A tryptophan, with its broad aromatic side chain, marks the largely helical site where a 92-residue minibinder was modelled against an RxLR effector protein from Phytophthora. All structures and outcomes here were computed, and none was confirmed by experiment.

Target sequence: MWAKNTHVVKSLVDTRKVAKAKKLYTQGASYHAFLKANISPEQLYRALDLERDMRNAMKFDGNWASLHNNPRFMIWRKYDTIWTGVQNKKMGVV

Starting binder: SEERRRNRRIKRLALAVLREYKRRHPDAKDPEAMARDFVDLVDEALERGSLAGLSGELAGEPLTDEDIDFLRSMKFFFKDHPEELAEAVRRQ

Predicted structure:
């Protein structure tokens, strides 16, 4: 019971974060705006629909170069690096 | 070509992780539990910076930046697609 209810609440919050990420992306927002909205790299991954590109890369001859040249994937990569660096500072300094 | 070599390396990396998952969890049946355990396995490798403890060509080699990008992408993908993880593991 508890685990099921907690899972539902986290799913609804996650959905709102993905929608926010999509909005920020279409507005051309800076990486700082994503950090301020507390968007995780996982939420940005979903917002940019990178699941489709990843599925394609895994099925068709492992076409990783195509994924790596995808502008949306490169945005995600850069944000992931920035976000990870911010998290590491919080854990190491605080 | 350089692209073909890069793609072959990434394929070997993906297979190495899936085979290691299957070695650790040979009787796993619940896709959601499999996805959680897969995420833990990938996070272990990322934290270590290598695929230590795996057999094959990549065993013990340091992860490159491209390897890291792919593993994080693979992790997020299978976390949201546990049935596809289960199918991929079955094929190993």
């Amino acid at each position: 019971m508890w685990a099921k209810n907690t899972h539902v609440v986290k799913s609804l919050v996650d959905t709102r974060k993905v929608a926010k990420a999509k909005k920020l992306y279409t507005q051309g927002a800076s990486y700082h705006a994503f950090l301020k909205a507390n968007i995780s790299p996982e939420q940005l991954y979903r917002a940019l629909d990178l699941e489709r590109d990843m599925r394609n890369a895994m099925k068709f001859d492992g076409n990783w170069a195509s994924l790596h040249n995808n502008p949306r994937f490169m945005i995600w990569r850069k944000y992931d690096t920035i976000w990870t660096g911010v998290q590491n500072k919080k854990m190491g300094v605080v | 070509s350089e692209e073909r070599r890069r793609n072959r390396r990434i394929k070997r990396l993906a297979l190495a992780v899936l085979r290691e998952y299957k070695r650790r969890h040979p009787d796993a049946k619940d896709p959601e539990a499999m996805a959680r355990d897969f995420v833990d396995l990938v996070d272990e490798a990322l934290e270590r910076g290598s695929l230590a403890g795996l057999s094959g060509e990549l065993a013990g080699e340091p992860l490159t930046d491209e390897d890291i990008d792919f593993l994080r992408s693979m992790k997020f993908f299978f976390k949201d697609h546990p049935e596809e993880l289960a199918e991929a593991v079955r094929r190993q």

That tryptophan, target W64, initially lay against binder I10 in helix 1 and F70 in helix 3. Helix 3 supplied most of the contacts, including F76 against target Y45 and W76, and F77 against target M54 and M58.

## Variant 1: helix 2

With E32->R, the binder was predicted to grip the target better. Neither side chain touched the target consistently, so the contacts did not explain the gain. R32 was carried forward.

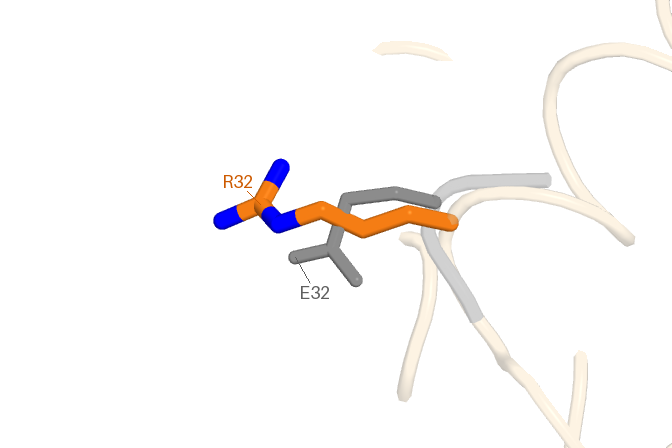
E32->R, with no target residue near enough to draw; close-ups show old side chains in gray, new ones in orange and target residues in blue. Dashes in these pictures mark polar contacts in a single prediction; the text counts only contacts that most of the models share.

## Variant 2: helices 1 and 3

I10->K/S73->Y/F76->K was predicted to weaken affinity greatly, and the binder could no longer be placed reliably. Binder I10 and F76 had covered target W64 and W76, while S73 had hydrogen-bonded to target Y45. Lysines plausibly suited those aromatic surfaces poorly, but no single replacement could be blamed.

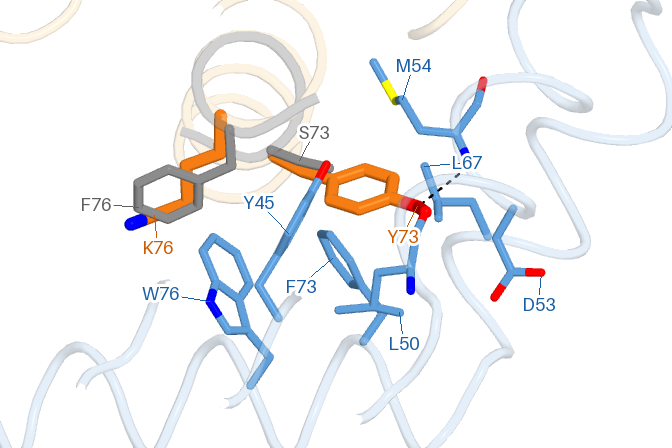
S73->Y/F76->K near target Y45, M54, F73 and W76.

## Variant 3: position 88

Once A88->H was made, the modelled interaction was about as strong as in the best design so far. The histidine reached target M58, which alanine had not, while small contacts shifted elsewhere. The added contact brought no net benefit, and A88 stayed.

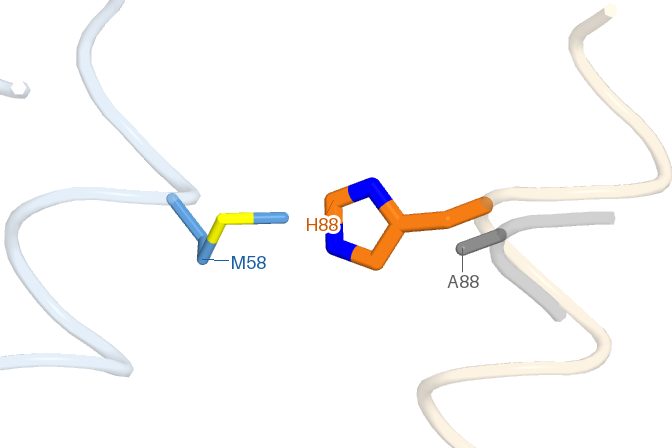
A88->H beside target M58.

## Variant 4: position 69

The complex carrying D69->T was expected to be about as stable as before. Threonine gave up the aspartate's salt bridge to target R77 and hydrogen bond to H68, resting instead against target W76 and R77. Those polar bonds seemed dispensable, though the replacement was not kept.

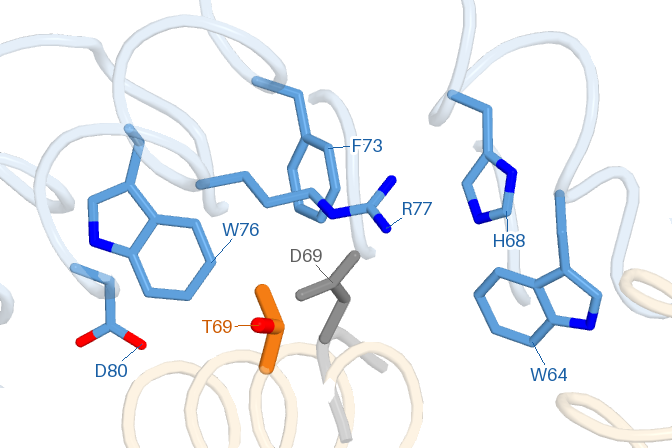
D69->T near target H68, W76 and R77.

## Variant 5: position 73

S73->Q left the binder with a far worse predicted grip. Glutamine touched target Y45, M54, F73 and W76 but lost the serine's hydrogen bonds to Y45. A likely cost was burying a polar amide among greasy side chains without a partner.

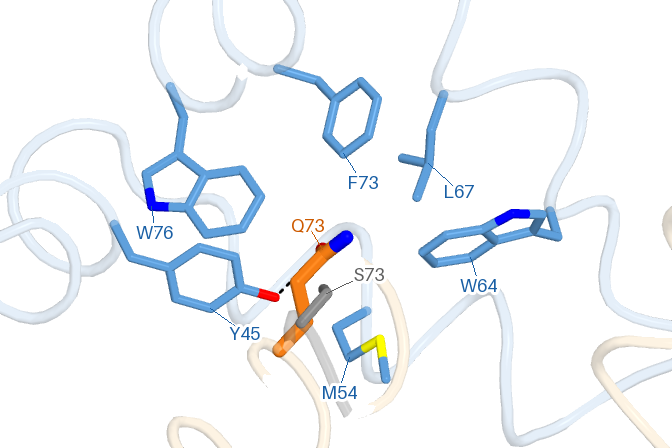
S73->Q among target Y45, M54, F73 and W76.

## Variant 6: position 72

R72->K improved the predicted affinity. Lysine preserved the salt bridge to target D80 and lay against target W76, while helix 1 added contacts with target N63 and A65. The slimmer side chain may have fitted better beside the tryptophan. K72 joined R32 in the best design so far.

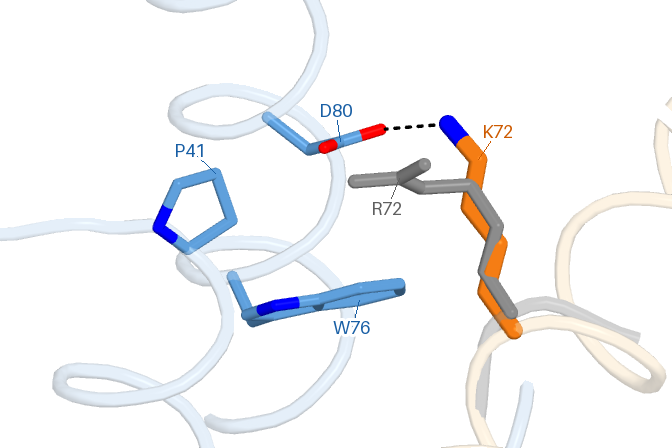
R72->K beside target W76 and D80.

## Variant 7: positions 70, 78 and 80

In the prediction, F70->M/F78->L/D80->E fell far behind the best design so far. Binder M70 still met target W64 but left M54, L78 still touched target M58, and E80 kept the salt bridge to target R46. Removing two aromatic rings may have loosened the hydrophobic fit, although the individual effects could not be separated.

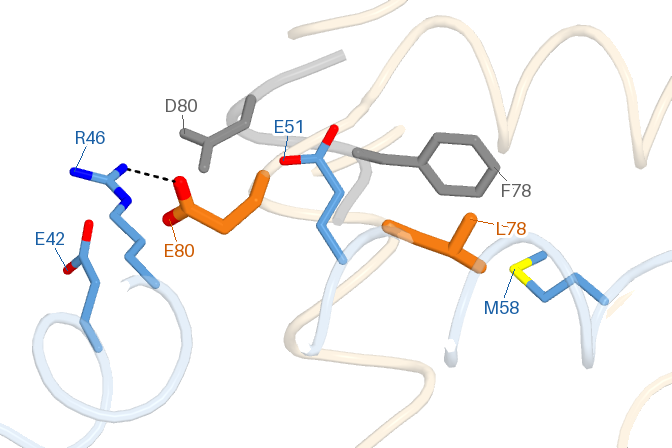
F78->L/D80->E near target E42, R46, E51 and M58.

## Variant 8: position 84

Once E84->D was made, the modelled interaction weakened. The salt bridge to target R55 survived, but helix 1 lost contacts with target N63, A65 and H68. Reaching the arginine with a shorter acid may have shifted the binder, so E84 remained.

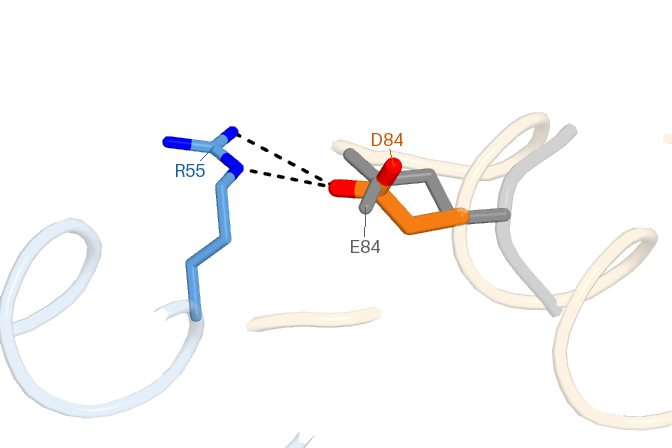
E84->D beside target R55.

## Variant 9: position 69

With D69->P, the complex was predicted to be roughly as stable as before. Proline lay against target F73, W76 and R77, without the aspartate's salt bridge or hydrogen bond. Like threonine, it suggested a tolerant position, and it was not adopted.

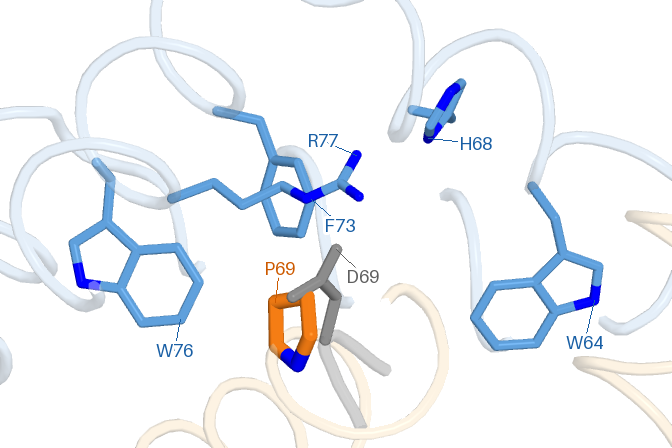
D69->P near target F73, W76 and R77.

## Variant 10: position 72

K72->G reduced the predicted affinity. Glycine only grazed target W76 and could not pair with target D80. Losing both interactions probably mattered, and glycine also tends to destabilize helices.

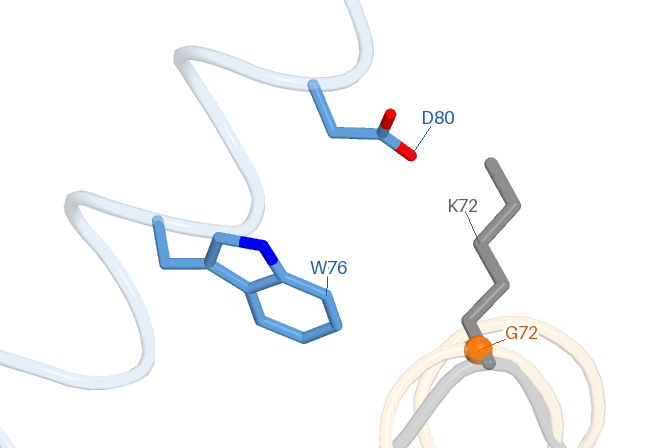
K72->G beside target W76 and D80.

## Variant 11: position 70

With F70->L, the binder was expected to hold the target less well. Leucine touched the same target residues, M54 and W64, while binder R6 lost its contacts with target A65 and H68. A flat ring probably filled this space better than a smaller, branched side chain.

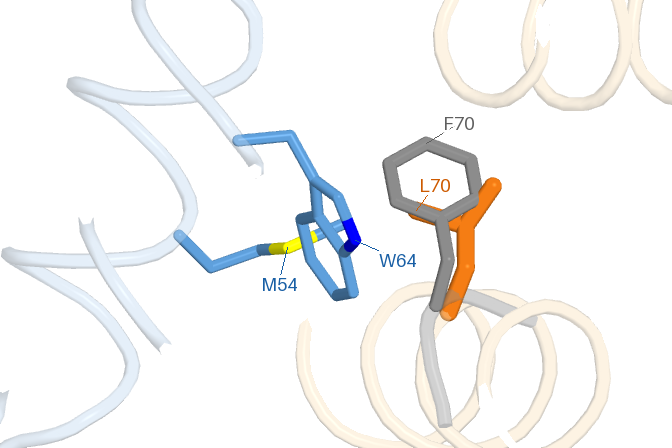
F70->L beside target M54 and W64.

## Variant 12: positions 6, 69 and 73

R6->V/D69->H/S73->F outperformed the best design so far in predicted binding. Valine kept contact with target A65 but dropped the hydrogen bond to H68, and histidine rested on target W76 and R77 without a salt bridge. The new phenylalanine traded serine's hydrogen bond for contact with target Y45, L50, M54, W64, F73 and W76. Filling that hydrophobic pocket was a plausible source of the gain, but no variant isolated it. All three replacements were carried forward.

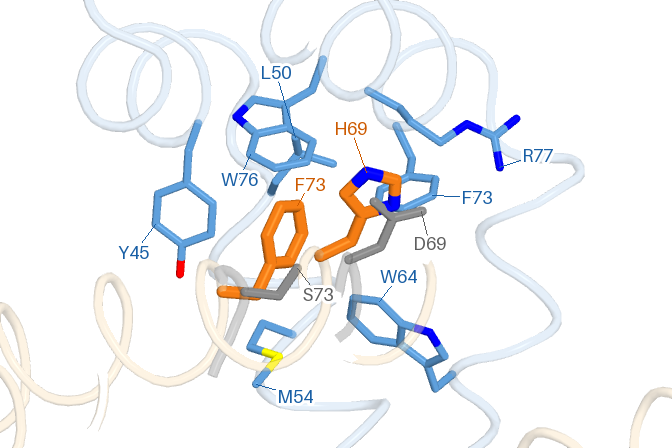
D69->H/S73->F among target Y45, L50, M54, W64, F73, W76 and R77.

## Variant 13: position 73

F73->Y in the binder severely undermined the modelled interaction. Tyrosine hydrogen-bonded to the backbone of target L50 and M54, yet lost contact with target W64 and W76. Accommodating the hydroxyl apparently drew the ring away from both tryptophans. Together with the glutamine result, this suggested that the pocket tolerated large polar side chains poorly.

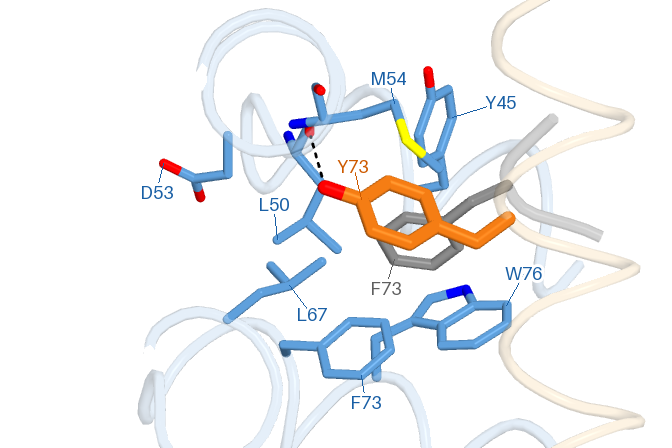
Binder F73->Y among target Y45, L50, M54, L67, F73 and W76.

## Variant 14: positions 66, 70 and 84

With E66->K/F70->Y/E84->H, the complex was predicted to be far less stable. Lysine lost the glutamate's hydrogen bonds to target W64 and H68. Tyrosine left target M54 and bonded to H68, while histidine exchanged the salt bridge to target R55 for a hydrogen bond. Any of these could have contributed.

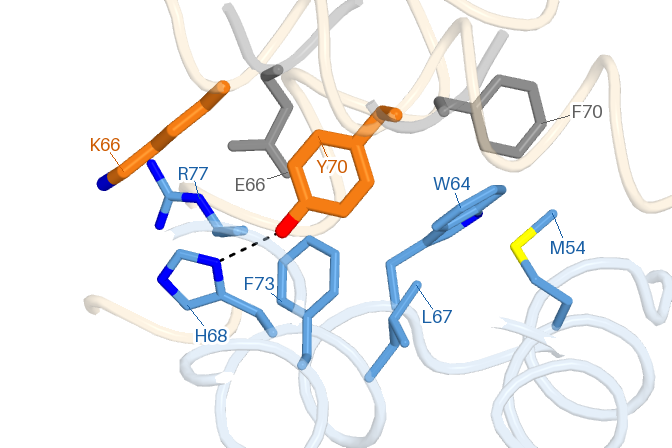
E66->K/F70->Y near target M54, W64, L67 and H68.

## Variant 15: position 72

K72->P lowered the computed affinity. Proline kept contact with target W76 but lost the salt bridge to target D80, and binder E66 lost its hydrogen bonds. As with glycine, the missing charge and a disturbed helix were both plausible causes.

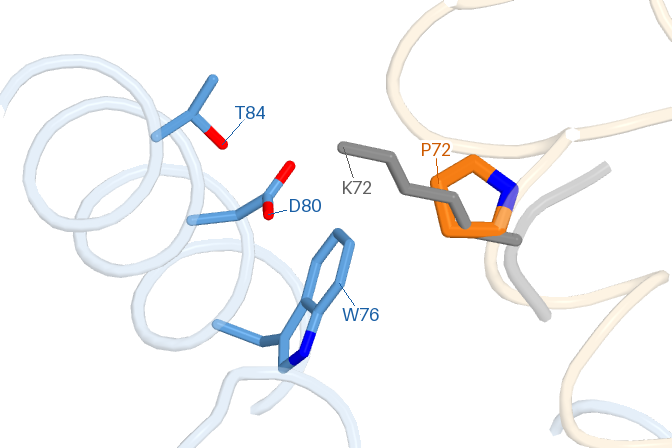
K72->P near target W76, D80 and T84.

## Variant 16: position 66

With E66->D, the predicted grip was about the same. The shorter acid packed less against target W64 and H68 but still hydrogen-bonded to both, which apparently sufficed. E66 was retained.

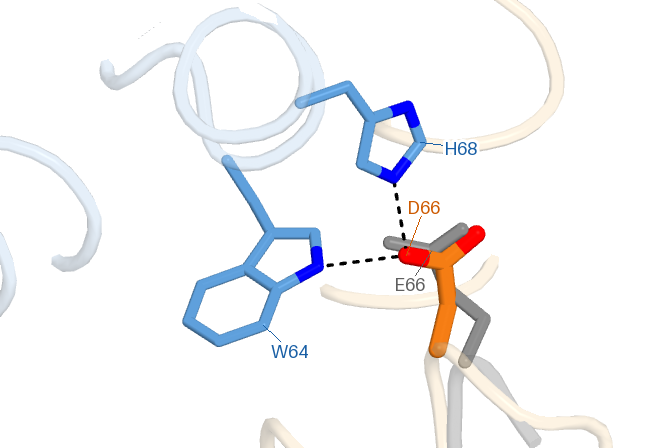
E66->D beside target W64 and H68.

## The final design

The best design overall was variant 12, carrying R6->V/E32->R/D69->H/R72->K/S73->F. Its interface was modelled with confidence, and its predicted binding was far better than that of the start.

Final binder: SEERRVNRRIKRLALAVLREYKRRHPDAKDPRAMARDFVDLVDEALERGSLAGLSGELAGEPLTDEDIHFLKFMKFFFKDHPEELAEAVRRQ

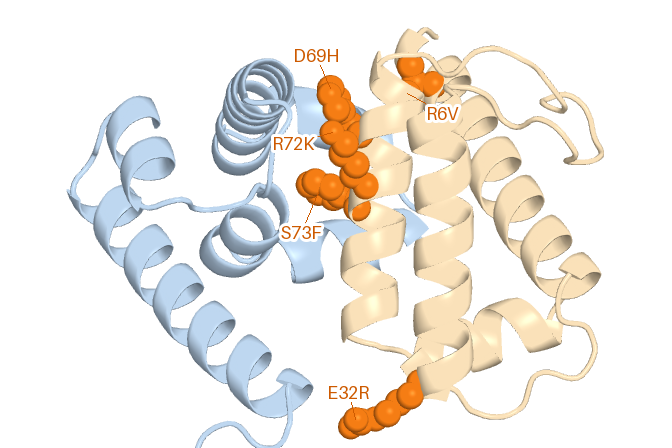
The final complex, with the target in pale blue, the binder in pale orange and side chains that differ from the start as orange spheres.

The predictions favored an aromatic face on binder helix 3. Phenylalanine at 70 suited target M54 and W64 better than leucine, and phenylalanine at 73 filled the pocket by target Y45, L50 and W76. Binder F76, F77, F78 and I10 extended the hydrophobic surface, though none was tested alone.

Around that core, the predictions favored lysine at binder 72, facing target D80, and glutamate at binder 84, reaching target R55. Either acid served at binder 66, position 69 tolerated varied side chains, and R32 helped for reasons the contacts did not reveal. The choices to avoid were glutamine or tyrosine at binder 73, glycine or proline at 72, and shorter side chains at 70 and 84, even where their contacts seemed preserved.